Researcher: The target is a bacterial HicB family antitoxin from a type II toxin-antitoxin system: MKPDPRDYEIRIWHSAEKGDECFVAQAVEWPGIMAHGETREEAARQIQLALEGALQVAAEQGIKPPAPVLAHTSYTLQRRNCSTKPLRGAR

The starting design is a 92-residue minibinder: MKIEKFSVKTDRKRNRIVAEAIADGRRYRVILELDSGEPGENGIRIYHKNRVLRIRQRFSLERFKVIVKFRGGSLLFVFVDKDGNIGAFLVR

Computed backbone of the complex, before any changes:
């Protein structure tokens, strides 16, 4: 059973380190897989390439990669209505 | 595109691995410095050009391998230890 590289959850953040400013991407379920780019879009592209290669190496080495977690989870955008309601500050 | 040459030089005294590759006539060089970012924690610090990337994952120095592959016009360095921990870093 071989995971699809598209199934891993990706986190991307701005690294504002002086002299090394960039965007960093990391696979959440597989924290050793990382990439970077000058834009979020490039970091996202690079992490997918890194995941593809890591999965190929894992298969070649007989190593079981971590399983993706969120790939079959339903997704609902429920918070939009809640965030528009004012809190009870006036009684 | 193919990897024409690949070399890995290990300096155990400095916990450093220098990986070099020639691919499509270009030279790629990555310095991997193994350190523990905090007491009792191991990690890898990767130096490439002016960037430092840290992989905060426990790695073992025993039977630690560096595998190099060509992916999407970039060179992928994959680090594998004896316990099956894998880290990867893509170099352009």
């Amino acid at each position: 059973m071989k995971p699809d590289p598209r199934d891993y959850e990706i986190r991307i953040w701005h690294s504002a380190e002086k002299g090394d400013e960039c965007f960093v991407a990391q696979a959440v379920e597989w924290p050793g897989i990382m990439a970077h780019g000058e834009t979020r879009e490039e970091a996202a592209r690079q992490i997918q390439l890194a995941l593809e290669g890591a999965l190929q190496v894992a298969a070649e080495q007989g190593i079981k990669p971590p399983a993706p977690v969120l790939a079959h989870t339903s997704y609902t955008l429920q918070r939009r209505n809640c965030s528009t309601k004012p809190l009870r500050g006036a009684r | 595109m193919k990897i024409e040459k690949f070399s890995v030089k290990t300096d155990r005294k400095r916990n450093r691995i220098v990986a070099e590759a020639i691919a499509d006539g270009r030279r790629y060089r990555v310095i991997l410095e193994l350190d523990s970012g905090e007491p009792g924690e191991n990690g890898i610090r990767i130096y490439h050009k002016n960037r430092v990337l840290r992989i905060r994952q426990r790695f073992s120095l025993e039977r630690f391998k560096v595998i190099v592959k060509f992916r999407g016009g970039s060179l992928l360095f994959v680090f594998v230890d004896k316990d099956g921990n894998i880290g990867a870093f893509l170099v352009r």

Where do they meet?

Modeller: The binder's strand 8 pairs with the target's backbone at G32 and M34. Its strand 5 lies against target V24, M34 and H36, while strands 6 and 7 cover the target helix running through A50, G53, V57 and Q61. All structures and binding effects here are computed, not measured. Each mutant is compared with the parent, the best design so far.

Researcher: Does F89Q, in the binder's strand 8, help or hurt?

Modeller: It is predicted to hurt. The phenylalanine rests against target H36, and with glutamine no reliable bound arrangement emerges. Losing nonpolar contact may contribute, but there are no new contacts to judge by.

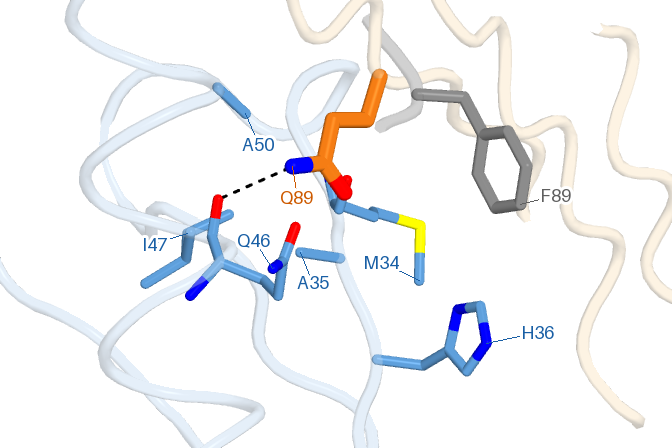
F89Q near target M34, A35 and H36, with the old side chain gray, the new one orange and target residues blue. In every panel, a dashed line is a polar contact in that particular model; a bond that most other predictions lack is treated as absent in the text.

Researcher: Would L53F, in strand 5, strengthen the binder's grip?

Modeller: Yes, it strengthens predicted binding. Leucine touches target V24 and M34; phenylalanine keeps both and reaches H36, suggesting that a broad ring covers this patch better. Binder F89 also picks up target M34, although binder V52 loses its backbone hydrogen bond to target D20. This mutant becomes the parent.

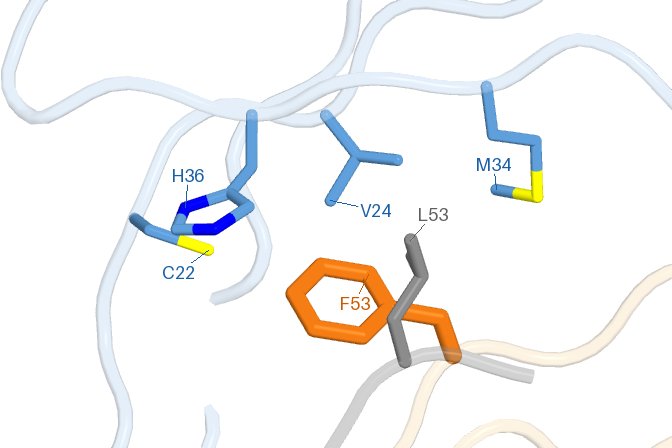
L53F beside target C22, V24, M34 and H36.

Researcher: Does the binder bind better with A88W, in strand 8?

Modeller: No, worse, according to the prediction. Alanine pairs its backbone with target G32 and M34 and sits against I33. Tryptophan only grazes target G32 and M34, so its bulk probably pries the strands apart.

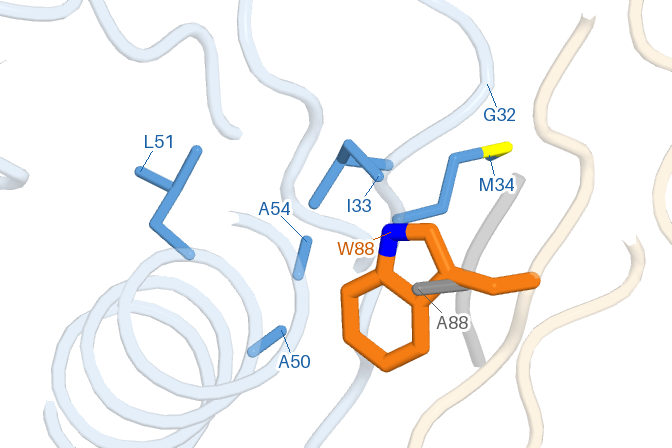
A88W with target G32, I33 and M34.

Researcher: Can F89M be regarded as beneficial for engaging the target?

Modeller: No, it is predicted to be severely detrimental. The parent's ring lies on target M34 and H36, whereas the methionine mutant cannot be placed with confidence. Being nonpolar is apparently not enough here.

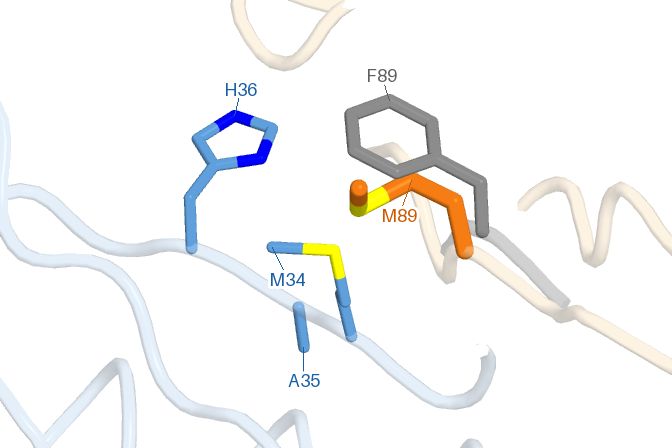
F89M alongside target M34, A35 and H36.

Researcher: Does K65A, in strand 6, weaken binding?

Modeller: Yes, predicted binding falls sharply. Lysine hydrogen-bonds to target Q61, which alanine's side chain cannot do. That bond may help anchor the binder on the helix, though the mutant's complex is too uncertain to confirm this.

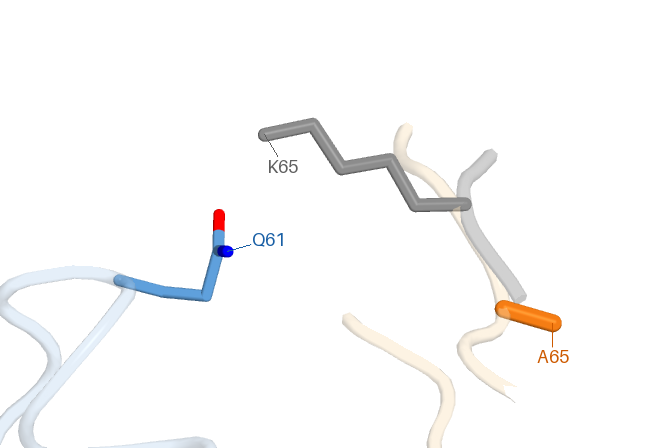
K65A and target Q61.

Researcher: Does F89L help or hurt?

Modeller: It helps in the prediction and is carried forward. Leucine stays on target M34 but gives up H36, and binder A88 loses touch with target I33. Those losses don't explain the gain. Perhaps a compact, branched nonpolar group fits better than a ring or the more flexible methionine and glutamine.

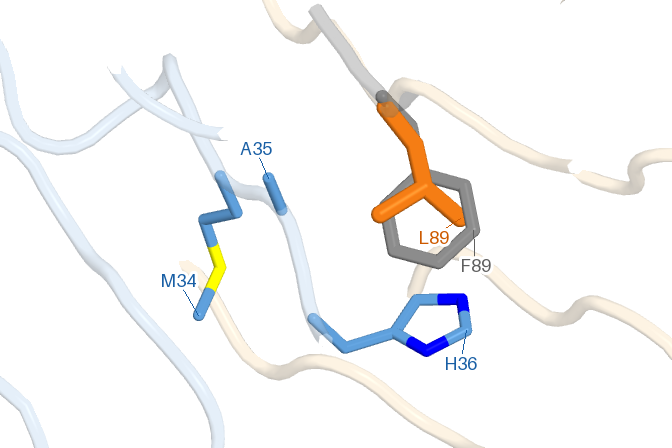
F89L next to target M34, A35 and H36.

Researcher: Would V78F, in strand 7, strengthen the grip?

Modeller: No, it greatly weakens the modelled grip. Valine touches target V57, and phenylalanine adds G53 and A54, but binder R71 and L76 both come away from target G53. The ring seems to gain its contacts by displacing its neighbours from the helix.

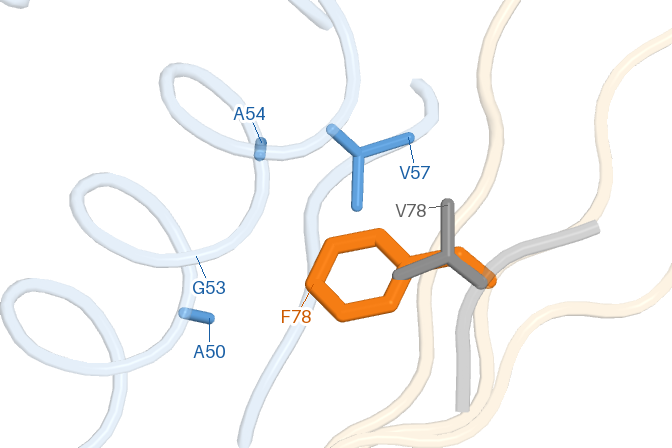
V78F facing target G53, A54 and V57.

Researcher: Is the target bound better with V68A, in strand 6?

Modeller: Yes, predicted binding is better, and this becomes the parent. Neither valine nor alanine makes steady contact with the target. Nearby, however, binder R71 gains a salt bridge to target E52 and a hydrogen bond to the backbone of target L49. The effect is presumably indirect, perhaps through how the strand settles.

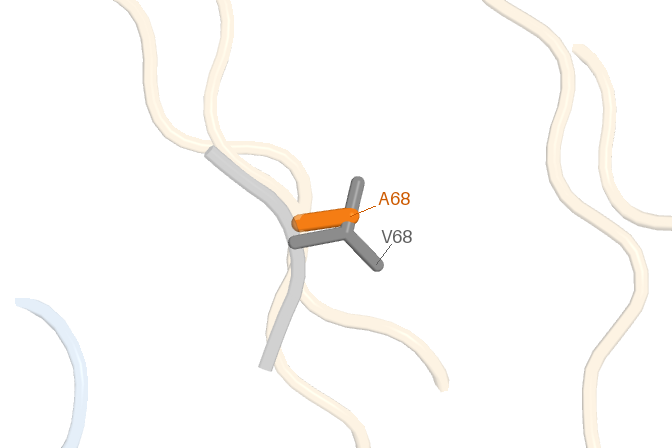
V68A, with no target residue close enough to be drawn.

Researcher: Can L76I, in strand 7, be considered beneficial?

Modeller: No, it is computed to be highly detrimental. Leucine covers target A50 and G53, while isoleucine holds only A50. Binder R71 also loses target G53 and its bond to target L49. Isoleucine branches nearer the backbone, which may suit this flat stretch of helix poorly.

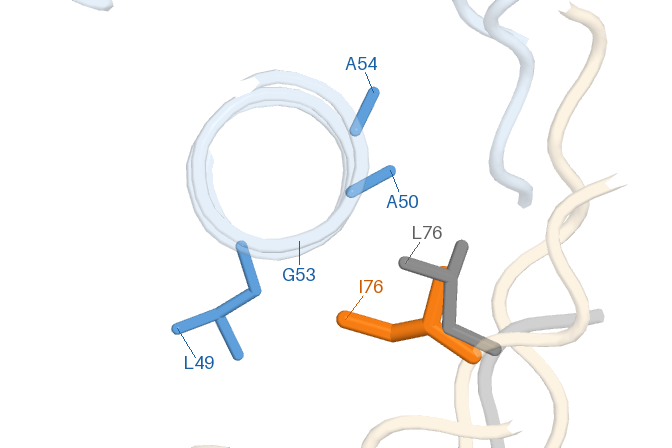
L76I near target L49, A50, G53 and A54.

Researcher: Does I67L, in strand 6, weaken binding?

Modeller: No, predicted binding looks unaffected, so the parent stays. Isoleucine touches target V57 and Q61; leucine keeps only Q61, while binder K69 gains contact with target Q56. This position appears to tolerate a change in branching.

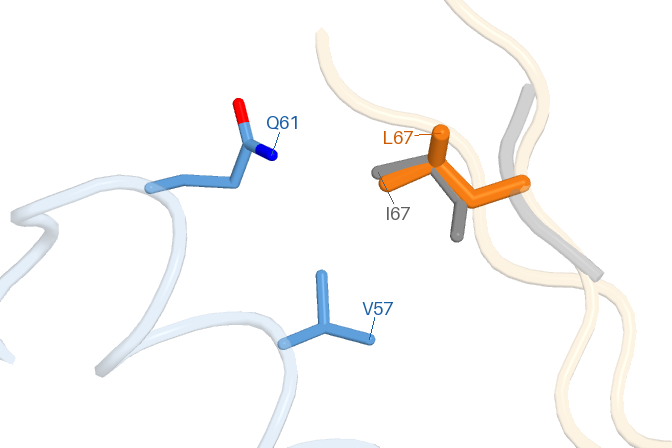
I67L with target V57 and Q61.

Researcher: Does A88Y help or hurt?

Modeller: It is expected to hurt badly. Tyrosine reaches target I33, A50 and A54 and hydrogen-bonds to the helix backbone. Yet alanine's backbone pairing with target M34 disappears, leaving that with G32. As with tryptophan, a large side chain seems to disrupt the strand pairing, and the extra contacts don't compensate.

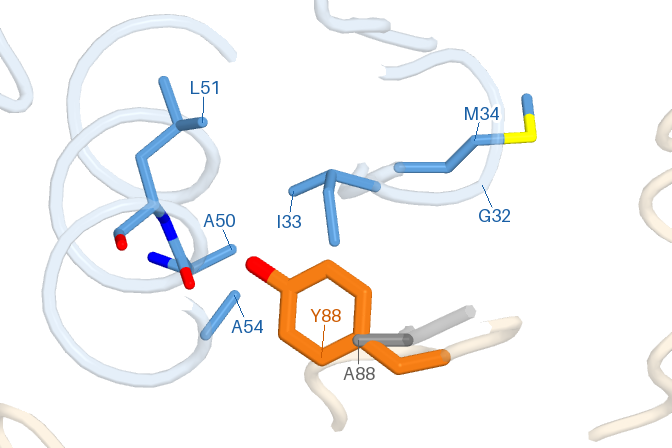
A88Y among target G32, I33, M34, A50 and A54.

Researcher: Would I55S, in strand 5, tighten the binder's hold?

Modeller: Yes, it strengthens computed binding and joins the parent. Isoleucine lies against target G32 and M34; serine keeps M34 and hydrogen-bonds to the backbone of target P31. Binder R56 and Q57 now touch that proline, and binder I46 meets target M34, although binder R71 loses its bonds to target L49 and E52. A small polar residue plausibly lets the binder draw closer to the target's loop.

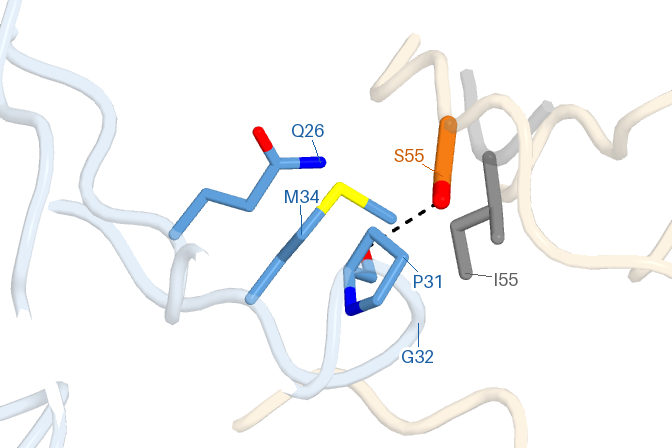
I55S beside target P31, G32 and M34.

Researcher: Does the binder bind better with I86K, in strand 8?

Modeller: No, the prediction is far worse. Isoleucine rests on target W30. Lysine retains that, adds target A58 and bonds to the backbone of target A54, but binder R56 and Q57 lose contacts with the target's loop. Placing a charge in these nonpolar surroundings is probably costly.

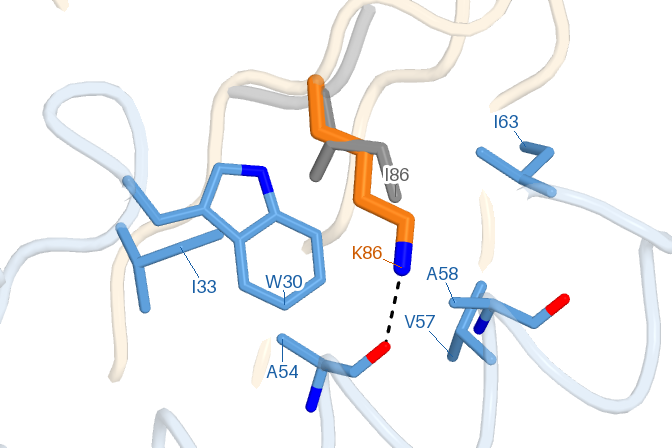
I86K among target W30, A54, A58 and I63.

Researcher: Can V80W, in strand 7, be regarded as beneficial?

Modeller: No, it is predicted to be inconsequential and isn't kept. Valine only brushes target V57 and I63, whereas tryptophan settles against both and Q61. Meanwhile, binder K65 loses its hydrogen bond to target Q61, so gains and losses may cancel.

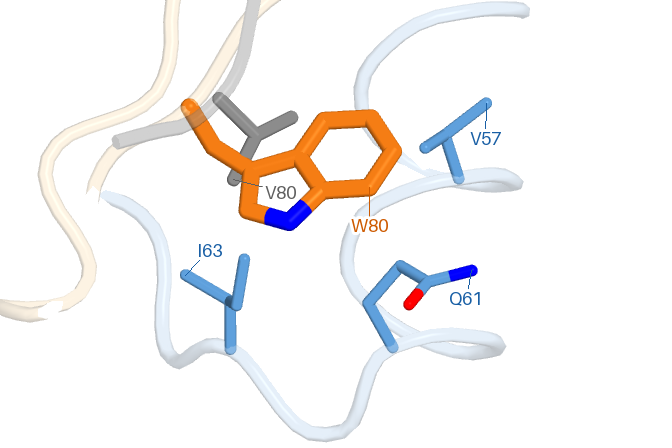
V80W near target V57, Q61 and I63.

Researcher: Does F53L weaken binding?

Modeller: Yes, in the prediction it does. Returning to leucine preserves contact with target V24 and M34 but forfeits H36. Binder R51 moves against that histidine, apparently without making up for the ring.

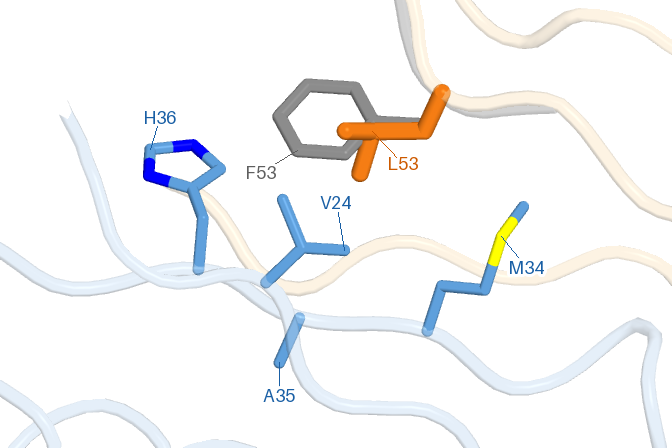
F53L with target V24, M34 and H36.

Researcher: Does L76S help or hurt?

Modeller: It hurts modelled binding. Leucine's contacts with target A50 and G53 vanish, serine makes no lasting ones, and binder K69 slips off target Q56 and V57. Serine is probably too short and polar, though the contacts don't establish why it costs less than isoleucine.

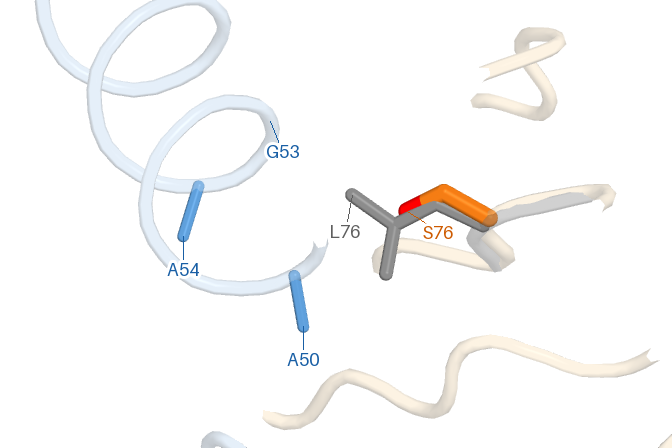
L76S facing target A50, G53 and A54.

Researcher: Would I86R strengthen the grip?

Modeller: No, the predicted grip is much weaker. Arginine keeps isoleucine's contact with target W30, adds I63 and bonds to the backbone of target K64. But binder R56 and Q57 lose their packing against the target's loop. Like lysine, it suggests that a long, positively charged side chain is poorly accommodated here.

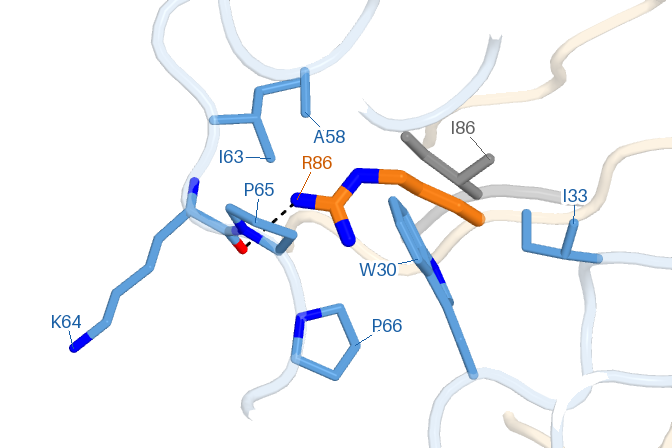
I86R beside target W30, I63 and K64.

Researcher: Which design comes out best overall?

Modeller: The one carrying L53F, I55S, V68A and F89L. It is predicted to bind far better than the start, with a confidently modelled interface. Its sequence is: MKIEKFSVKTDRKRNRIVAEAIADGRRYRVILELDSGEPGENGIRIYHKNRVFRSRQRFSLERFKVIAKFRGGSLLFVFVDKDGNIGALLVR

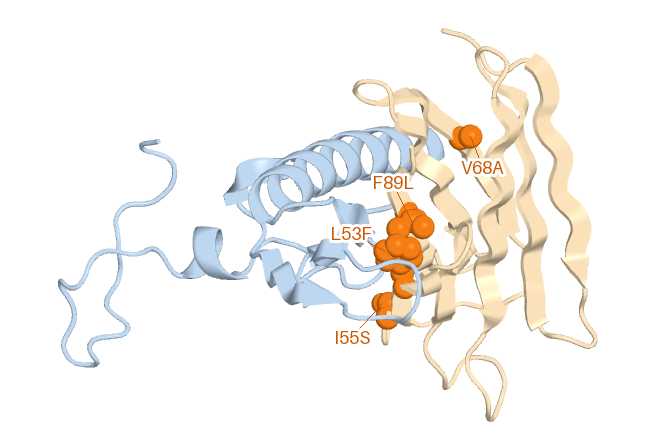
The final complex, with the target pale blue, the binder pale orange and side chains that differ from the start as orange spheres.

Researcher: What does this target want from a binder?

Modeller: The predictions favor intact backbone pairing from binder positions 88 and 90 to the target's G32 to M34 stretch, with a small alanine at 88. Around target M34, they favor an aromatic ring at binder 53 that reaches target H36, leucine at 89, and a small hydrogen-bonding serine at 55. Along the target helix, they favor binder leucine at 76, valine at 78 and lysine at 65, with alanine at 68 contributing indirectly. Nonpolar isoleucine at 86 suits target W30, while binder positions 67 and 80 allow some latitude.

On the binder, they argue against large aromatics at 78 or 88, positive charge at 86, isoleucine or serine at 76, glutamine or methionine at 89, and trimming 65 to alanine. Extra contacts from one side chain tend not to improve predicted binding when they cost the strand pairing or its neighbours' fit.